# Editing an antibody Fv against a Methanoregula DUF2769 protein

The starting design is an antibody Fv whose heavy and light chains both meet the target, a DUF2769 domain-containing protein from Methanoregula.

Target sequence: MMKPDTTKVEDSDANVQTCMKYCGSCPSYRQNALSRYEPGWLFCSRGTSAAPRMKEAGCFCPACELFARHSLVIGHFCERH

Starting design: VH: QVQLVQSGAEVKKPGSSVKVSCKASGGSLDDYPVSWVRQAPGQGLEWMGWILAIEGITNYAQKFQGRVIITADESSNTAYMELNSLKSEDTAVYYCAKLNTGYSRRNPNTNQLALDIWGQGTMVTVSS VL: DIVLTQTPLSLPVSLGDQASISCRSSQSVVEFYGYPYLHWYLQKPGQSPKLLIYKVSNRYSGVPDRFSGSGSGTDFTLKISRVEAEDLGVYFCSQVAARFIVTFGAGTKLELK

Predicted structure:
């Protein structure tokens, strides 16, 4: 079972700003209107979205500076696993 | 089906700049990173960088940092690559290509992370 | 930075031959969801590169089953069981890493003897 590790990224305002750029561009984020649910951002620290039904449209997690900085290997942090 | 159509060939003098366009059809440019790759005559492929169009986020290969500018215009569904301070060794065919970032846990074979659709290429010749 | 080394750089064949092309990476490739994102492209003369094999061994849509890919770690291979005229061209291996950084091998030209 491949499961994202949410313990490596600090829950900080700076990391939220980075997340807003990369996740804000992300097709899965945009097409599922994830801004309407909690957590609204920073899924790699805060965990999965509460959105009830998610369409998998594409994932930009591996492009993100936080993904690279923390050597993450599993993306799709917004989606339930 | 996504298609990428590029602007026509260009002849440039050293020291000038070139801007190549890449118009997407069959889908929104917003849904995938657009990479730029060049190929000098008789040589291999060189990745130059990519753009995420919605926020205009770019990542450039170190070799081109400072000379390349990649942009996108969402209203025309078009990406652009501009290369400044041209030299004769910049003579190459320039390609745009779509990176497939689709992911499905149900069908993992759809998870490619590969350049699956390429433009036809734009020849840029730099000569004095 | 990952360097991909292809061998041979030129592979002369007769139609109907088996062909084998090697791609070696300077370090372990980055894996997402348990797979290396190592790919093979074919560029026929005068054409754009086209995706042939993705994630080591998966044939892209429309690619004949005479093409197969294999490998793990740092050592990867593309095989063509029986070369046809339409297979001639330059084969590139490629890897995608964190931050969607793309690396290409130098290419292997498959050409008639």
């Amino acid at each position: 079972m491949m499961k994202p590790d949410t313990t490596k990224v600090e829950d900080s305002d700076a990391n939220v700003q980075t997340c807003m750029k990369y996740c804000g561009s992300c097709p899965s984020y945009r097409q599922n209107a994830l801004s309407r649910y909690e957590p609204g951002w920073l899924f790699c620290s805060r965990g999965t979205s509460a959105a009830p039904r998610m369409k998998e449209a594409g994932c930009f997690c591996p492009a993100c500076e936080l993904f690279a900085r923390h050597s993450l290997v599993i993306g799709h942090f917004c989606e339930r696993h | 089906q996504v298609q990428l159509v590029q602007s026509g060939a260009e002849v440039k003098k050293p020291g000038s700049s070139v801007k190549v366009s890449c118009k997407a059809s069959g889908g929104s440019l917003d849904d995938y990173p657009v990479s730029w790759v060049r190929q000098a005559p008789g040589q291999g492929l060189e990745w130059m960088g990519w753009i995420l169009a919605i926020e205009g986020i770019t990542n450039y290969a170190q070799k081109f940092q400072g000379r390349v500018i990649i942009t996108a215009d969402e209203s025309s569904n078009t990406a652009y690559m501009e290369l400044n301070s041209l030299k004769s060794e910049d003579t190459a065919v320039y390609y745009c290509a779509k990176l497939n970032t689709g992911y499905s846990r149900r069908n993992p074979n759809t998870n490619q992370l590969a350049l699956d659709i390429w433009g036809q290429g734009t020849m840029v010749t730099v000569s004095s | 930075d990952i360097v991909l080394t292809q061998t041979p750089l030129s592979l002369p064949v007769s139609l109907g031959d088996q062909a084998s092309i090697s791609c070696r990476s300077s370090q372990s490739v980055v894996e997402f969801y348990g797979y290396p994102y190592l790919h093979w492209y074919l560029q026929k003369p005068g054409q754009s590169p086209k995706l042939l094999i993705y994630k080591v061994s998966n044939r892209y849509s429309g690619v004949p089953d005479r093409f197969s890919g294999s490998g793990s770690g740092t050592d990867f291979t593309l095989k063509i069981s029986r070369v046809e005229a339409e297979d001639l061209g330059v084969y590139f291996c490629s890897q995608v890493a964190a931050r969607f950084i793309v690396t290409f091998g130098a290419g292997t030209k498959l050409e008639l003897k």

Every structure and outcome here is a computed estimate, and none has been measured. Numbering is sequential along each chain and follows no antibody scheme.

Heavy P33, L52 and T101 and light F100 gather around target F60. CDR-H1 and CDR-H2 lie along the target's helical stretch from K21 to R30, while CDR-H3 reaches its C-terminal loop. The light chain covers target P62, A63 and their neighbors, along with I74 to H76.

## Heavy E55D

Heavy E55, in CDR-H2, rests against target K21, and the edit shortens it by a methylene. Predicted binding is weaker. D55 hydrogen-bonds to target S25 but leaves K21, which suggests that reaching the lysine is worth more than the new bond.

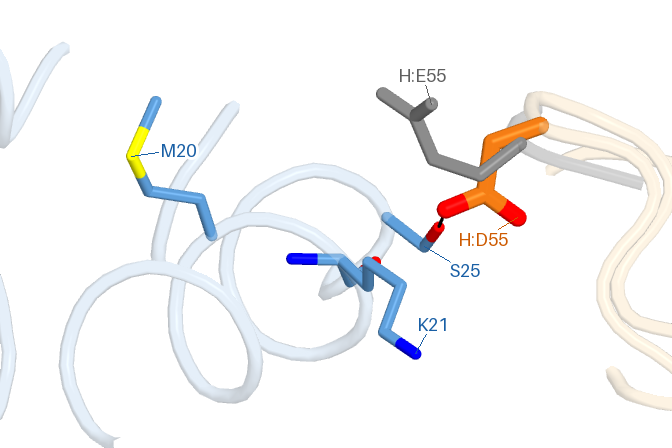
Heavy E55D, with the old side chain gray, the new one orange, and target M20, K21 and S25 blue. Each close-up shows one of several predicted models, with close polar atoms joined by dashes; the text follows the consensus of the predictions, so the two can differ.

## Heavy I54E

Next door, heavy I54 touches target S25 and R30. Replacing it with glutamate is predicted to be tolerated, without gain, and the edit is not kept. E54 touches the same residues, and heavy E55 adds a backbone hydrogen bond to S25. Attraction to the arginine may offset the lost hydrophobic surface.

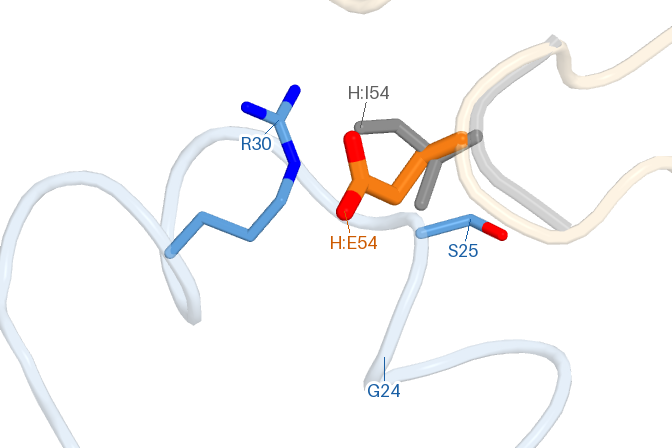
Heavy I54E beside target G24, S25 and R30.

## Heavy R105N

In CDR-H3, heavy R105 hydrogen-bonds to the backbone of target R80 and lies against H81. With asparagine here, computed binding is essentially unchanged, so the running best stands. N105 only grazes target E56 and E79, while heavy Y103 gains contact with C59. Either the arginine contributes little or the loop compensates.

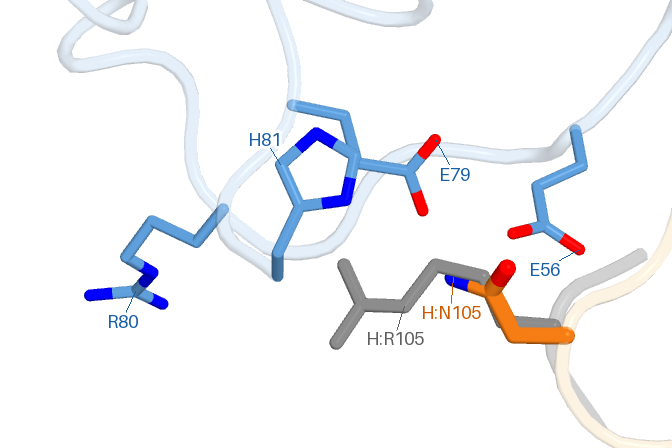
Heavy R105N with target E56, E79, R80 and H81.

## Light Y33W

Light Y33, in CDR-L1, lies along target I74, G75 and H76. Enlarging it to tryptophan is expected to reduce affinity. W33 instead meets target C59 and P62 and forms a main-chain hydrogen bond with V73. The larger ring probably fits poorly where tyrosine follows the loop.

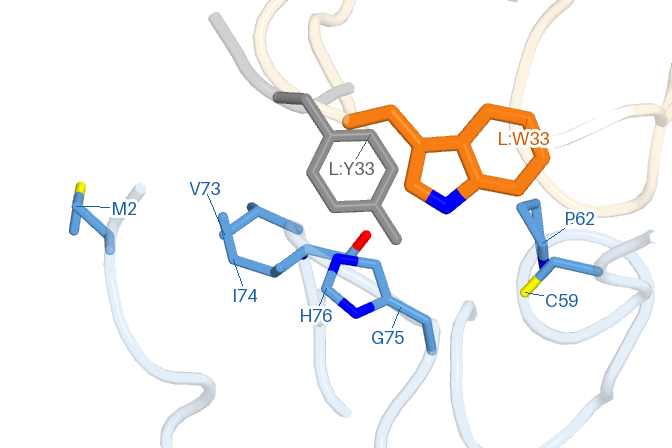
Light Y33W among target C59, P62 and V73 to H76.

## Heavy R105Y

This variant puts an aromatic ring in place of heavy R105, the partner of target R80 and H81. Predicted binding stays about level, and the edit is dropped. Y105 trades those contacts for a backbone hydrogen bond to target E56, again suggesting that the arginine is dispensable.

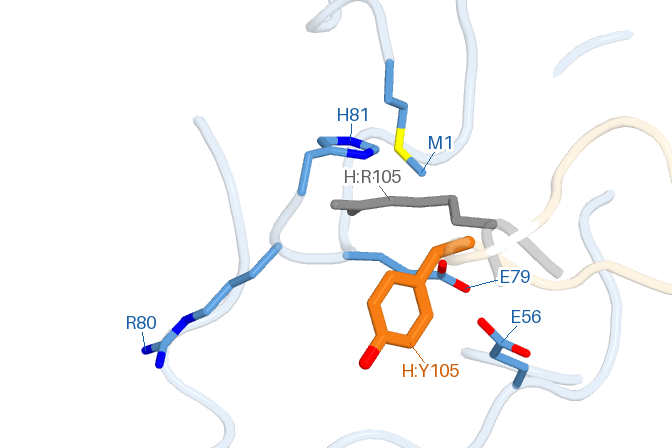
Heavy R105Y near target E56, E79, R80 and H81.

## Heavy W50F + Y103R

Heavy W50, in CDR-H2, touches target A63, and heavy Y103, in CDR-H3, touches H76. Changing them to phenylalanine and arginine is predicted to be severely damaging. F50 scarcely reaches A63, R103 lies against target E56, and light Y33 loses contact with G75. Thinner aromatic cover at both sites is a plausible cause, but neither edit can be blamed alone.

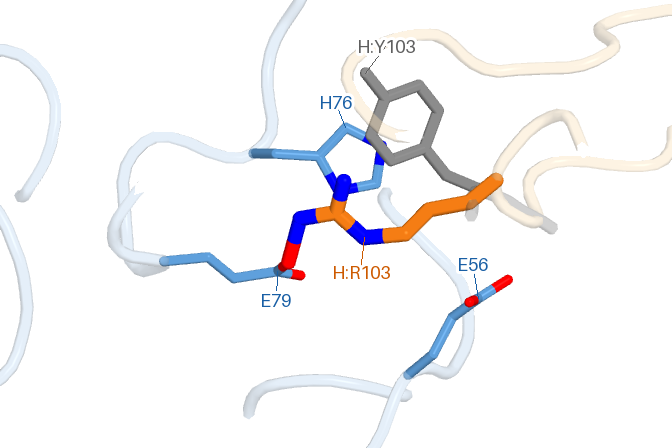
Heavy Y103R with target E56, H76 and E79.

## Heavy D30S

Heavy D30, in CDR-H1, makes a backbone hydrogen bond to target R30, and serine removes its charge. Computed binding goes up, making this variant the running best. The backbone bond survives, heavy D31 gains a hydrogen bond to target Q31, and heavy E55 gains a backbone bond to S25. Since D31 already supplies the salt bridge to R30, a neutral neighbor may let the loops settle more comfortably.

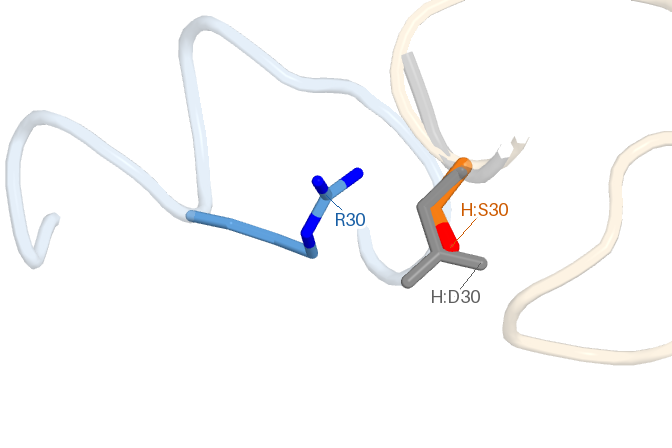
Heavy D30S next to target R30.

## Heavy P33K

Heavy P33, also in CDR-H1, sits against the ring of target F60. Lysine here is predicted to destabilize the complex greatly. The variant cannot be placed reliably on the target, so its contacts are unknown. A long, charged chain presumably suits this nonpolar spot poorly, and losing proline may also loosen the loop.

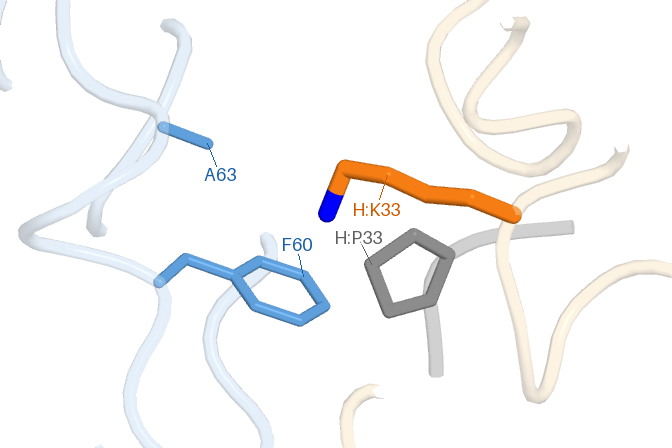
Heavy P33K with target F60 and A63.

## Heavy Y103I

Heavy Y103, which leans on target H76, becomes a branched aliphatic residue. Computed binding goes down. I103 touches target C59, P62 and H76, with a backbone hydrogen bond to H76, while heavy S104 bonds to E56 and heavy R105 meets H76. However, R105 loses the salt bridge to target E79 that it has in the running best, and light Y33 loses P62. These losses may outweigh the gains: an edited residue can touch more of the target while the whole interface suffers.

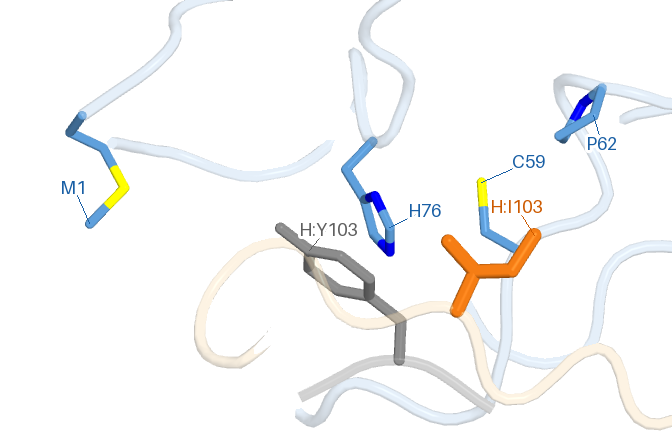
Heavy Y103I against target C59, P62 and H76.

## Heavy G102R + R105V

Both edits fall in CDR-H3. Heavy G102 only brushes target G58, whereas heavy R105 now has a salt bridge to E79 and backbone-mediated hydrogen bonds with E56 and R80. The pair is expected to enhance affinity and joins D30S in the running best.

R102 forms a salt bridge with target E56, and V105 nestles against E79 and H81. Heavy Y103 gains a main-chain bond with A57 and contact with C59, and heavy S104 bonds to E56, although light Y33 stops resting on H76. Moving the positive charge may seat the loop better, but the two edits' shares cannot be separated.

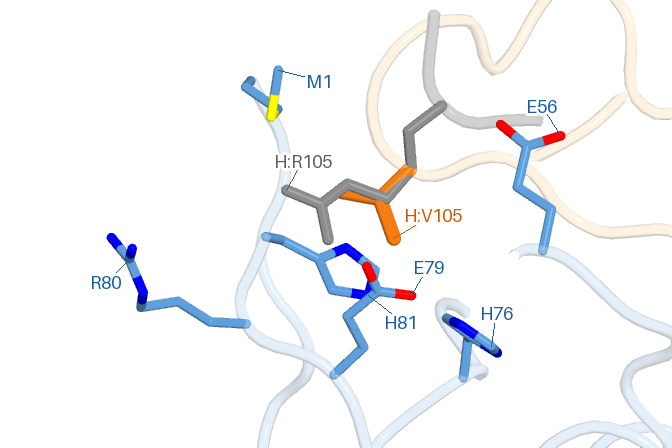
Heavy R105V with target E56, H76, E79, R80 and H81.

## Light G34R + F100P

Light G34, in CDR-L1, just skims target V73, while light F100, in CDR-L3, presses against F60, P62 and A63. With arginine and proline in their places, predicted binding is far weaker. No trustworthy bound arrangement emerges. Losing the central aromatic ring is a likely cause, though removing a glycine or adding a proline could also distort either loop.

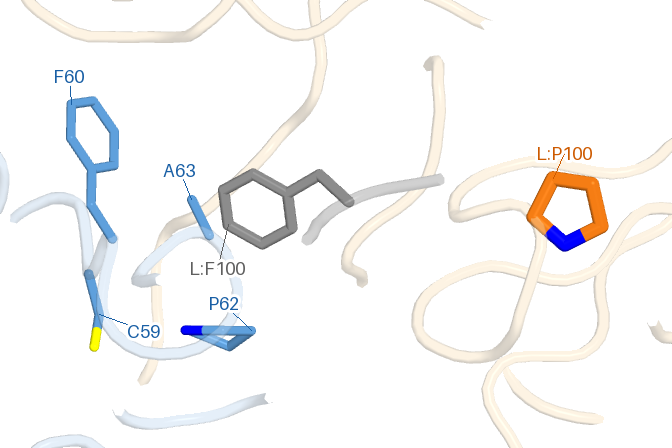
Light F100P, with the variant laid onto the earlier design's pose, beside target C59, F60, P62 and A63.

## Light R99E

Light R99, in CDR-L3, hydrogen-bonds to target Y22 and the backbone of A63, pairs main chains with P62, and touches E65 and A68. Reversing its charge is predicted to be tolerated but brings no improvement, so arginine stays. E99 retains only the P62 bond and the A68 contact. The main-chain interaction may be what matters most here.

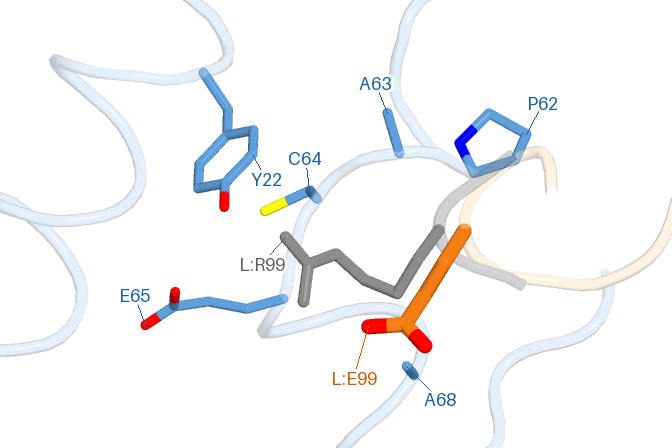
Light R99E among target Y22, P62, A63, E65 and A68.

## Heavy L52I + light F100E

Heavy L52, in CDR-H2, contacts target Y22, S25 and F60, and light F100 contacts F60, P62 and A63. When they become isoleucine and glutamate, computed binding goes down sharply. I52 keeps only F60, E100 loses F60, and heavy D31 loses its bond to Q31. Burying a carboxylate on a nonpolar patch is probably costly, though the altered branching at heavy 52 may contribute too.

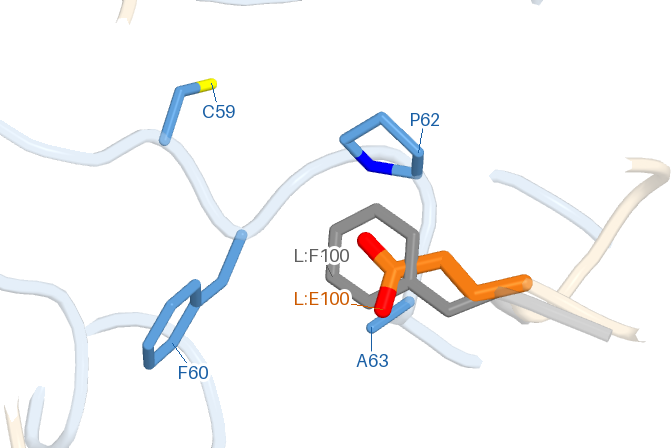
Light F100E facing target C59, F60, P62 and A63.

## Heavy I57V

Heavy I57, in CDR-H2, lies against target K21 and Y22, and valine trims it by one carbon. The edit is predicted to be advantageous and is carried into the running best. V57 touches the same residues, so the contacts do not explain the gain.

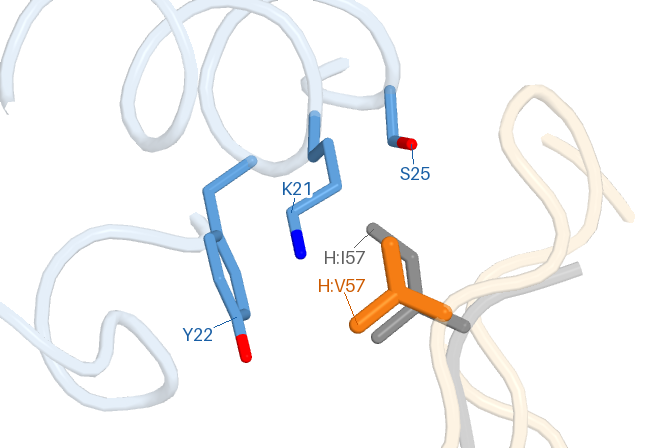
Heavy I57V beside target K21, Y22 and S25.

## Heavy Y103H + light R99E

Heavy Y103 now pairs main chains with target A57 and touches C59 and H76. Light R99 still engages target Y22, P62, A63, E65 and A68. Histidine and glutamate together are predicted to destabilize the complex, and the running best holds.

H103 keeps the tyrosine's partners, and E99 again keeps only P62 and A68. Heavy E55 gains contact with target G24 and S25, while light F32 loses P62. Because R99E alone is neutral in an earlier background, the smaller, more polar ring at heavy 103 is a suspect, but the combination could be responsible.

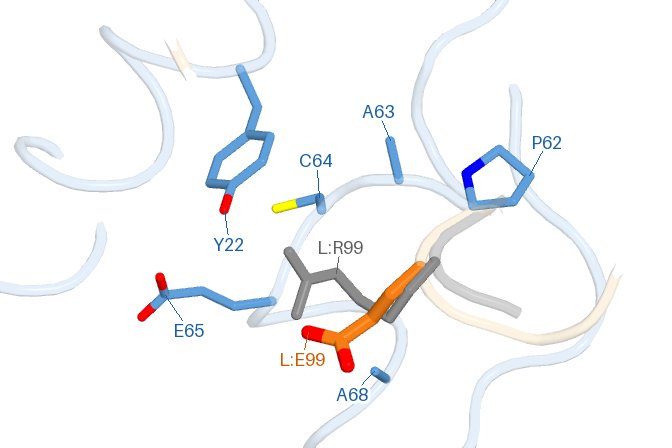
Light R99E in the paired variant, with target Y22, P62, A63, E65 and A68.

## The resulting design

The best design overall carries heavy D30S + I57V + G102R + R105V, with the light chain unchanged. Its predicted binding is far stronger than the starting design's, and its interface is modelled with confidence.

Final design: VH: QVQLVQSGAEVKKPGSSVKVSCKASGGSLSDYPVSWVRQAPGQGLEWMGWILAIEGVTNYAQKFQGRVIITADESSNTAYMELNSLKSEDTAVYYCAKLNTRYSVRNPNTNQLALDIWGQGTMVTVSS VL: DIVLTQTPLSLPVSLGDQASISCRSSQSVVEFYGYPYLHWYLQKPGQSPKLLIYKVSNRYSGVPDRFSGSGSGTDFTLKISRVEAEDLGVYFCSQVAARFIVTFGAGTKLELK

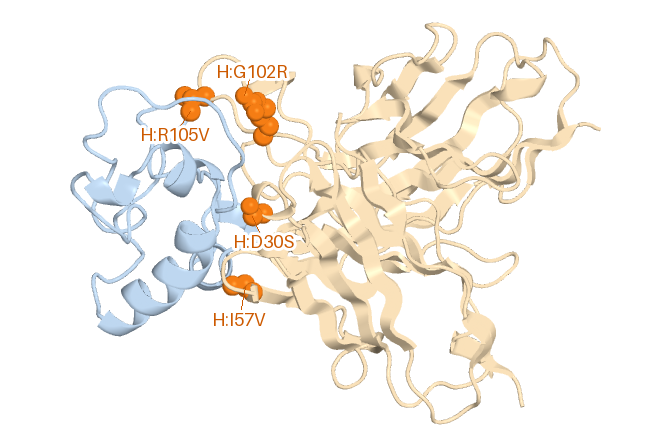
The final complex, with the target pale blue, the binder pale orange, and the side chains that differ from the start as orange spheres.

## What this target wants from a binder

The predictions favor nonpolar cover over target F60, P62 and A63, supplied by heavy P33, W50 and L52 and light F100. Every variant that alters this group is predicted to bind far more weakly, although only P33 is changed alone. Near the target's C-terminal loop, tyrosine is the preferred residue among those tried at light 33 and heavy 103.

Around that core, the predictions favor serine at heavy 30, glutamate's reach at heavy 55 and compact valine at heavy 57. They also favor arginine at heavy 102 together with valine at 105. The R102 salt bridge is not evident in the final model, where heavy S104 bonds to target E56, so that pair's benefit may lie in loop shape. Heavy 54, heavy 105 and light 99 each accept quite different side chains.

The changes to avoid, by these predictions, are charge beside target F60, loss of the central aromatic rings, extra bulk at light 33 and a shorter acid at heavy 55.